# Reading the interface of a minibinder against an NTF2 family protein

Target, a nuclear transport factor 2 (NTF2) family protein from Mucilaginibacter: MEGSKIIQAINNLFKSVDDRDWEYMQTLFADSVLLDYTSMVGGEPAVQTPLEIKEAWASFMPGFDSTQHHISEFRVKLHGHEADVHYIGNADHFIGDEVWTISGSYDTKLEKIDGNWLITYLKLNYDKQSGNLYLPKRARERVSNLQS

Starting binder, 64 residues: MTIEERLKNNKQATDFAKEMYKEVKEAVKKGDKKKAKRLLKALGTMMGISPNQIKKDFERLMKQ

Computed backbone of the complex, before any changes:
């Protein structure tokens, strides 16, 4: 019961990103979130707000025609009102017939707050990319042209 | 420490992050302040760099 609600919260996060539903996406996080994408971009893990996360992702994600996150192989460890979840992720990013894919895994922590499982920690464990490796640059340029 | 210094010193930084920073510098050269600010903020945020440090890095780039 709780395990399926936890997995559903994570599925809802990635679906909301793919749908560009940034308002709903933000509701799936706690007010303060430790974000760790350092395996892909370097730097340090840092506490961020849902709005800060949305602003960073919305700066380039809409430059793709569509995205599809495929997440699977969930391993859930429940500790009262907290959960640790590890899962596999493959994210396909499309412009026209071209695709760019990020492959890896995630470590996500959630806390049950007022009856809802909210994300407090999101770590990408980047493994590899494939497809057209210049597609992210094209996506960033497409967002720039829409905002100019 | 600047975003540029962190990218040079961090073995975990991928070509993705380095290419994005190159795009920031290209936008600065073209005078496209909106693009440079947006990309630097997005990159810095994902790298866990404070908003104040990101602002300082942007101001430094604009003076070059």
């Amino acid at each position: 019961m709780e395990g399926s609600k936890i997995i559903q919260a994570i599925n809802n996060l990635f679906k909301s990103v793919d749908d560009r539903d940034w308002e709903y996406m933000q509701t799936l996080f706690a007010d303060s979130v430790l974000l760790d994408y350092t395996s892909m971009v370097g730097g340090e893990p840092a506490v961020q707000t849902p709005l800060e996360i949305k602003e960073a992702w919305a700066s380039f994600m809409p430059g793709f025609d569509s995205t599809q996150h495929h997440i699977s192989e969930f391993r859930v460890k429940l500790h009262g009102h907290e959960a640790d979840v590890h899962y596999i992720g493959n994210a396909d990013h499309f412009i026209g017939d071209e695709v760019w894919t990020i492959s890896g895994s995630y470590d996500t922590k959630l806390e049950k707050i007022d009856g809802n499982w909210l994300i407090t920690y999101l770590k990408l464990n980047y493994d590899k990319q494939s497809g057209n490796l210049y597609l992210p640059k094209r996506a960033r340029e497409r967002v720039s042209n829409l905002q100019s | 420490m600047t975003i540029e210094e962190r990218l040079k010193n961090n073995k975990q930084a991928t070509d993705f992050a380095k290419e994005m920073y190159k795009e920031v510098k290209e936008a600065v050269k073209k005078g496209d302040k909106k693009k440079a600010k947006r990309l630097l903020k997005a990159l810095g945020t994902m790298m866990g760099i404070s908003p104040n440090q990101i602002k300082k890095d942007f101001e430094r780039l604009m003076k070059q």

The target's site includes a stretch from Y37 to E44, a helical face bearing E55, A56, S59 and F60, strand residues Q48, W100 and Y126, and a helix running through P136, R140 and S144.

All structures and changes in binding here are computed by a model, and none is measured. Each candidate is built on the reference, the best design so far, and compared with it. Residues belong to the binder unless assigned to the target.

## 1. How does A17->Y/R38->L fare?

Prediction: It scores far below the starting design, with no reliable placement on the target. In helix 3, R38 hydrogen-bonds to the target's S144, Q147 and the backbone of S59 and R140, which leucine's side chain cannot do. In helix 2, little A17 rests against target V41, where tyrosine may not fit. Either swap could be responsible.

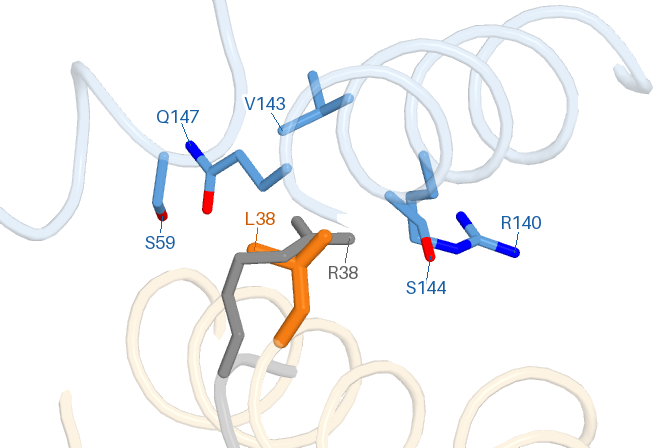
R38->L near target S59, R140 and S144, with the old side chain gray, the new one orange and target residues blue. The close-ups each come from a single predicted structure, whose polar contacts are dashed; some don't hold up in repeat predictions, and the text doesn't count them.

## 2. What does L7->F/K41->L/G48->I do?

Prediction: This candidate comes out far behind, and its binding position is uncertain. Leucine cannot keep the salt bridge from K41, in helix 3, to target E55. L7 only brushes target V41, and G48 target E44 and A46, but replacing a loop glycine with branched isoleucine may strain the backbone.

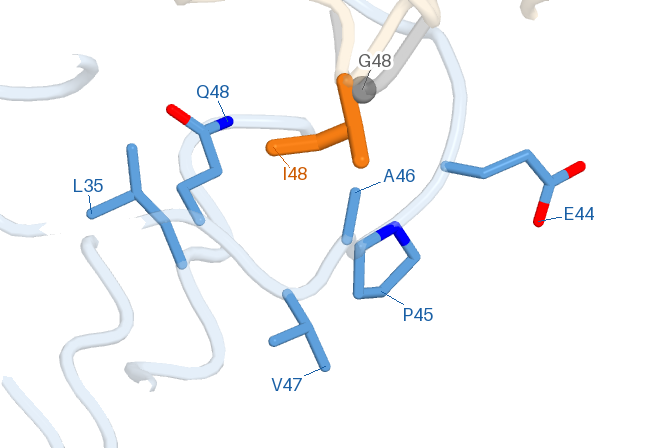
G48->I, overlaid on the earlier design's pose, near target E44, A46 and Q48.

## 3. What follows from E26->K/M47->W?

Prediction: Modelled binding is much weaker, and no dependable complex emerges. M47, in helix 3, lies along target V41, G42 and G43 and forms a backbone hydrogen bond with target E44. Rigid tryptophan may fit there less well than flexible methionine. E26->K also puts a positive charge near target K137.

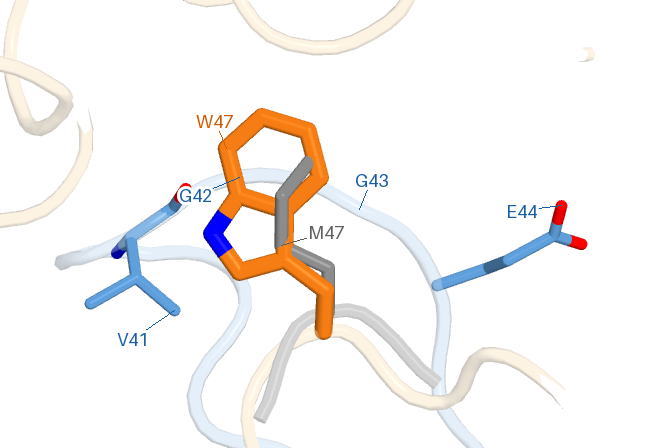
M47->W beside target V41, G42, G43 and E44.

## 4. Where does R38->Y/M47->S land?

Prediction: Far below the reference, without a trustworthy pose. Tyrosine is unlikely to reproduce arginine's spread of hydrogen bonds, while serine offers little surface to cover target V41 through G43. Both losses are plausible, and this pairing cannot separate them.

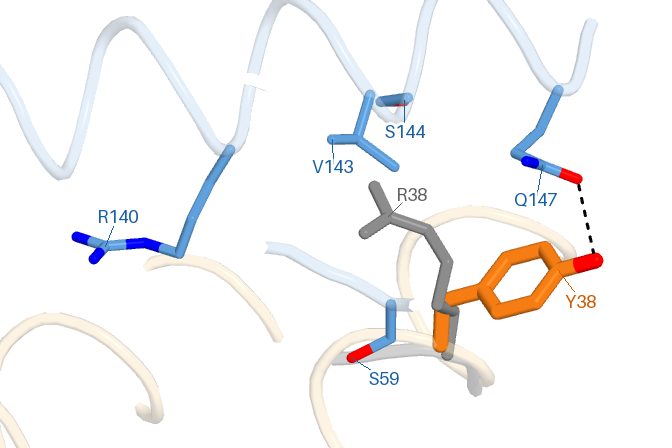
R38->Y near target S59, R140, S144 and Q147.

## 5. How does F16->I/M47->D compare?

Prediction: It falls far behind, and the model cannot place it with confidence. F16, in helix 2, nestles among the target's nonpolar M40, V41, W100 and P136, and isoleucine changes that fit. Aspartate replaces the greasy M47 with a negative charge near target E44, probably a poor match.

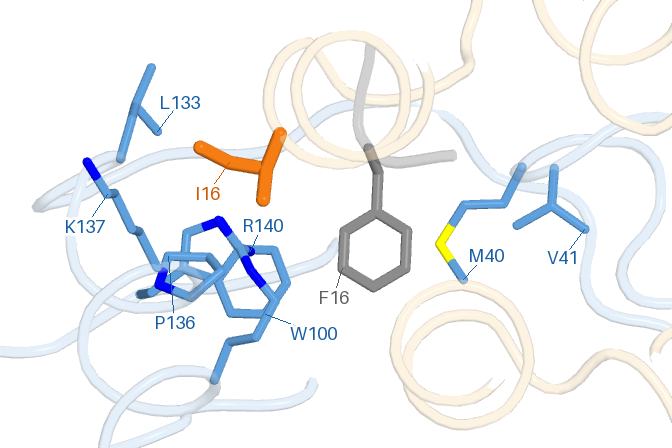
F16->I among target M40, V41, W100 and P136.

## 6. What comes of R6->K/Q12->N?

Prediction: It scores above the starting design and becomes the reference. Both swaps are conservative. Position 6, in helix 1, still grazes target E44, and loop position 12 stays loosely beside target T38, S39, M40 and G42. The unchanged N10 now leans on target G42, so a small loop adjustment may underlie the gain.

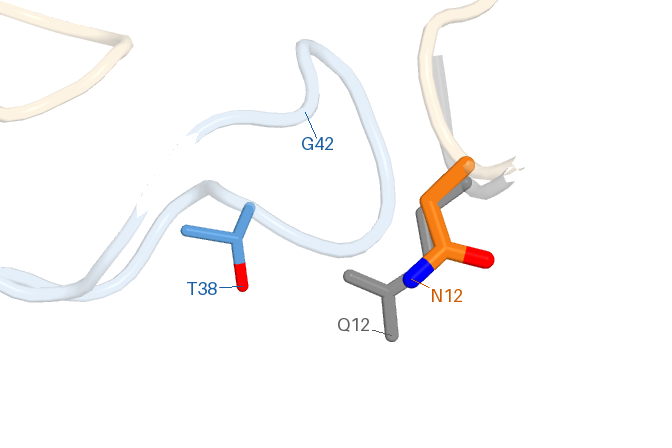
Q12->N near target T38 and G42.

## 7. How does E19->R/R38->Q/G48->Q perform?

Prediction: Expected binding is much weaker, with no settled pose. Glutamine can donate hydrogen bonds at position 38 but lacks arginine's reach and charge. E19->R, in helix 2, brings a like charge near target R140, and G48->Q removes the loop's flexible glycine. Any of these might contribute.

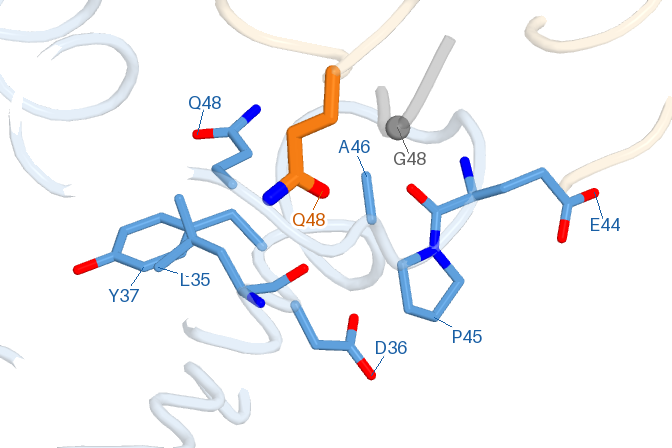
G48->Q near target E44, A46 and Q48.

## 8. What happens with N9->Q/N10->S/M46->F?

Prediction: This candidate comes out ahead and takes over as the reference. In helix 3, M46 contacts target F60, whereas F46 reaches target Y37, V41, A56, W57 and F60. An aromatic ring filling this hydrophobic pocket is the likeliest explanation, though the swap is not tested alone.

Position 9 stays out of lasting contact. S10 keeps target G42 but lacks N10's hydrogen bond to the target G43 backbone here. Elsewhere, K6 gains a salt bridge to target E44, and T45 settles against target Q48.

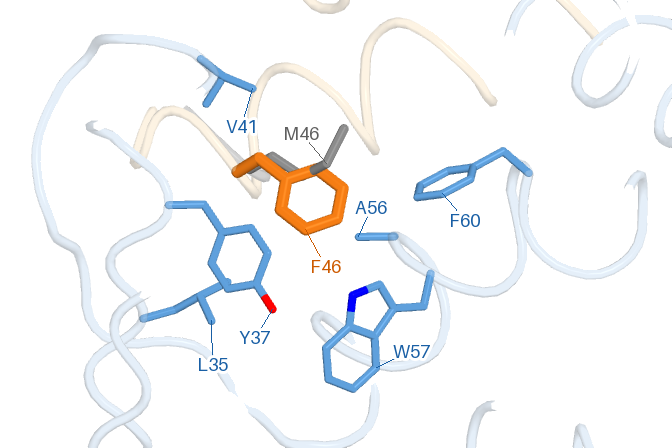
M46->F among target Y37, V41, A56, W57 and F60.

## 9. Where does N12->Q/F16->V/R38->K stand?

Prediction: It scores far below the reference, and its placement is unreliable. Lysine keeps the charge at position 38 but not arginine's flat, branched hydrogen-bonding group. Valine probably underfills the space beside target W100 and P136. N12, now against target S39, also reverts to glutamine, so the cause is unresolved.

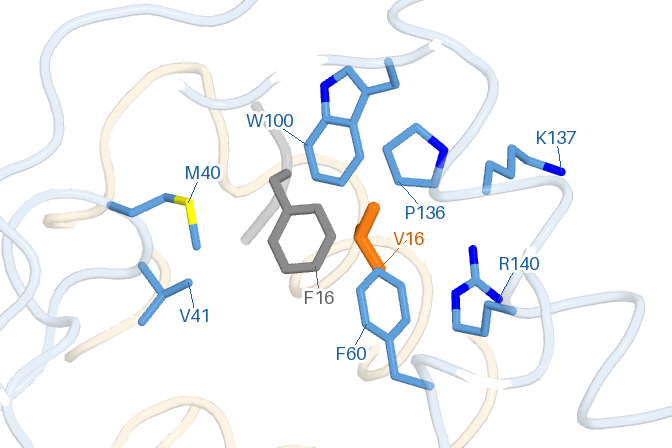
F16->V near target M40, V41, W100 and P136.

## 10. What is the effect of K6->R/F16->W/L39->Y?

Prediction: Modelled binding is weaker. W16 keeps phenylalanine's partners and adds target F60. Y39, in helix 3, stays against target R140 and adds hydrogen bonds to its backbone and to target S144. However, R38 loses its own bond to that backbone, perhaps displaced by tyrosine, and position 6 loses the salt bridge to target E44. New contacts may not repay those they disrupt.

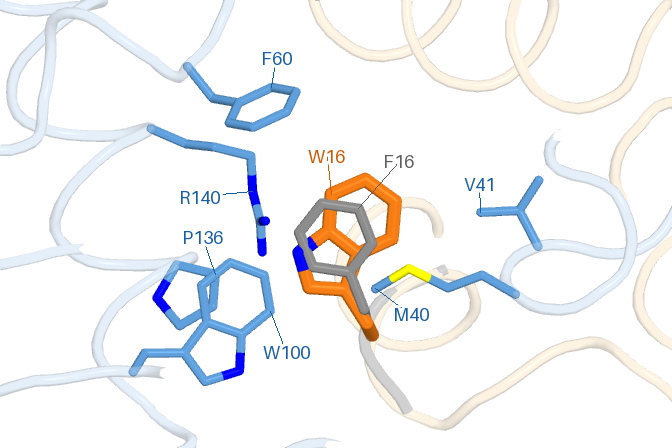
F16->W among target M40, V41, F60, W100 and P136.

## 11. How does K6->Y/F16->K/M20->L turn out?

Prediction: Far behind the reference, with no convincing complex. Lysine at position 16 would bury a charge in a nonpolar patch, which is usually costly. Tyrosine cannot keep K6's salt bridge to target E44, and branched leucine may lie against target R140 less comfortably than M20 of helix 2.

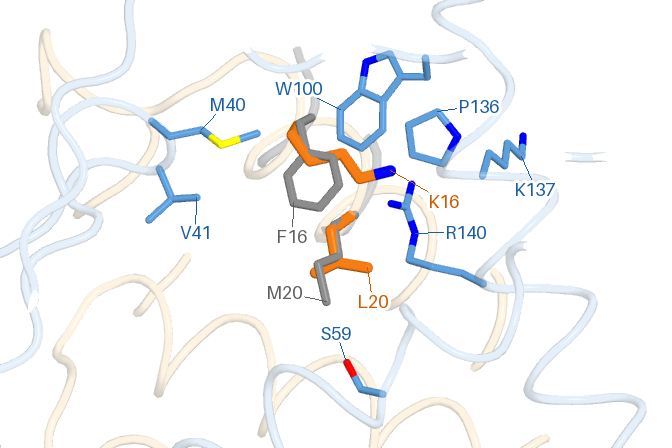
F16->K/M20->L, overlaid on the earlier design's pose, near target M40, W100, P136 and R140.

## 12. What does T14->E/T45->E bring?

Prediction: Expected binding is much weaker, and the pose is in doubt. Loop residue T14 hydrogen-bonds to the target M40 backbone and sits against target M40 and Y126. T45 touches target A56 and has a backbone hydrogen bond with target Q48. Long, charged glutamate seems ill suited to these close quarters, though either swap might be enough.

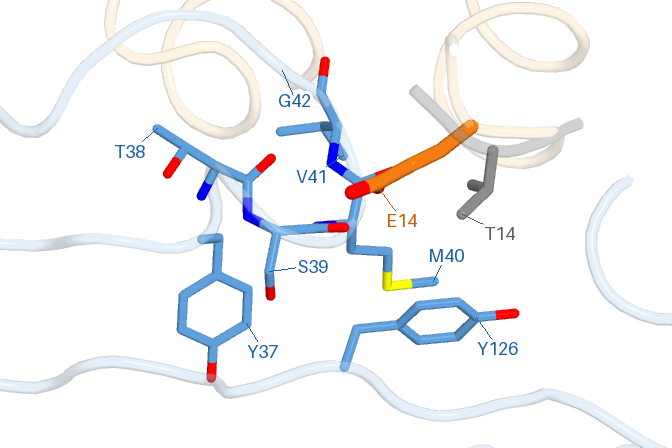
T14->E, overlaid on the earlier design's pose, near target S39, M40 and Y126.

## 13. How does N12->E/F16->L measure up?

Prediction: It scores about level with the reference, which is retained. L16 holds on to target W100 but gives up target M40, V41 and P136. E12 loosens from target S39, and F46 loses target V41. The contacts do not explain the tie, but it suggests that position 16 need not be aromatic.

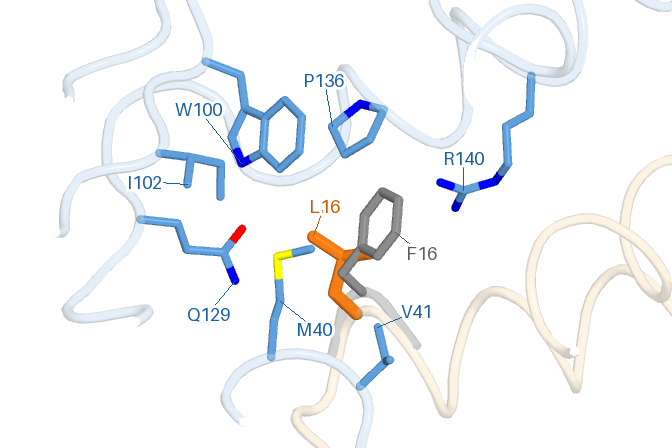
F16->L near target M40, V41, W100 and P136.

## 14. What results from E23->S/L39->I/P51->L?

Prediction: The candidate comes out far behind, lacking a credible pose. E23, in helix 2, lies against target K137 and forms a salt bridge with target R140, which serine cannot supply. Isoleucine reshapes L39's contact with that same arginine. P51 only skims target E52, though replacing it could alter helix 4.

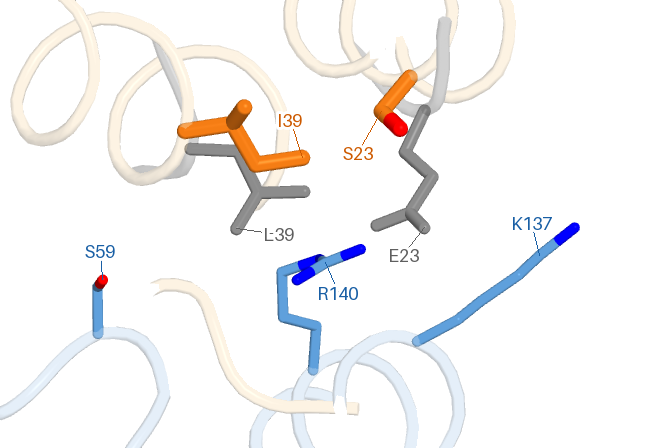
E23->S/L39->I, overlaid on the earlier design's pose, near target S59, K137 and R140.

## 15. How does K11->E/K22->E fare?

Prediction: Modelled binding is stronger, making this the new reference. Neither loop position 11 nor position 22 in helix 2 holds a lasting target contact before or after, so contacts offer no explanation. The lysine-rich binder becomes less positive, which might help its own fold or its approach to target K137 and R140.

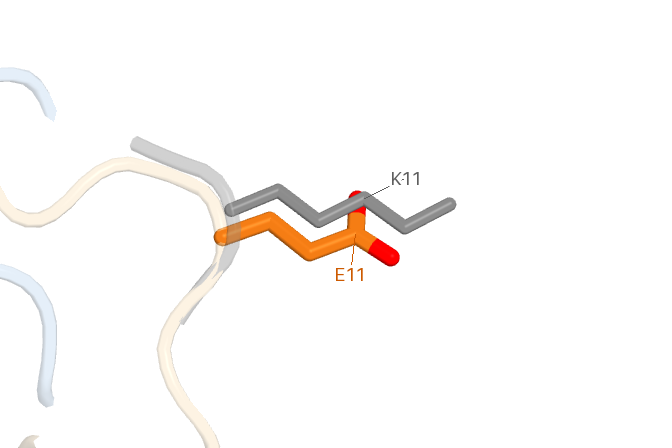
K11->E, with no target residue close enough to be drawn.

## 16. What does N12->K/T45->F do?

Prediction: It scores below the reference. F45 keeps target Q48 and A56 and adds target L35 and I53, but loses target E52 and the backbone hydrogen bond with target Q48. K12 leaves target S39, while K6 and S10 lose their hold on target G42 and G43. The larger side chains may shift the binder away from that loop.

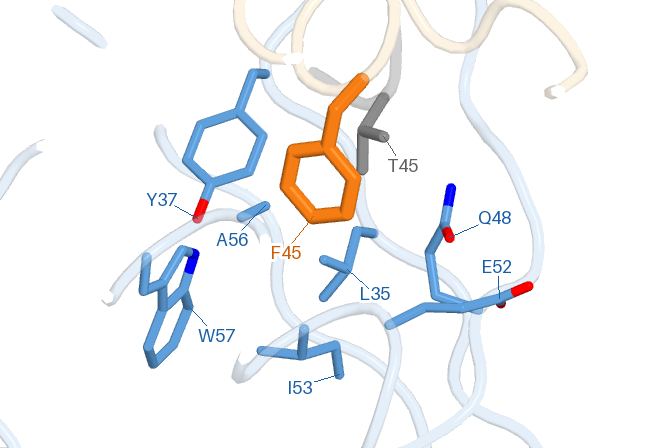
T45->F near target L35, Q48, I53 and A56.

## The best design and what this target wants

Candidate 15 is the best overall. It carries R6->K/N9->Q/N10->S/K11->E/Q12->N/K22->E/M46->F and scores far above the start, with a confidently predicted interface.

Final binder: MTIEEKLKQSENATDFAKEMYEEVKEAVKKGDKKKAKRLLKALGTFMGISPNQIKKDFERLMKQ

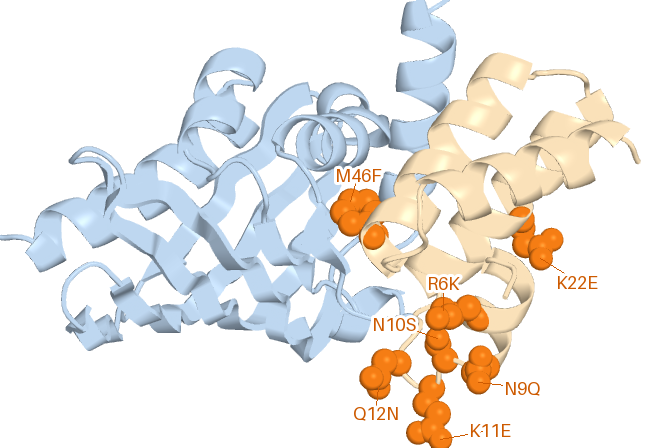
The whole final complex, with the target pale blue, the binder pale orange and side chains that differ from the start as orange spheres.

The predictions favor a hydrophobic center: phenylalanine at 46 for the target's Y37, W57 and F60 pocket, methionine at 47 along target V41 to G43, and phenylalanine, or perhaps leucine, at 16 against target W100.

Around it, they favor R38 hydrogen-bonding to the target's S144 and the backbone of S59 and R140, E23 and K41 pairing with target R140 and E55, and M20 and L39 flanking target R140. Compact T14, A17 and T45 suit the close approaches. K6, S10 and N12 follow the target from S39 to G43, with glutamates at 11 and 22 away from the interface.

They disfavor replacing R38, M47 or G48, putting charge at 14, 16 or 45, and adding bulk that may cost existing hydrogen bonds. Every candidate combines swaps, so each of these single-position preferences remains an inference.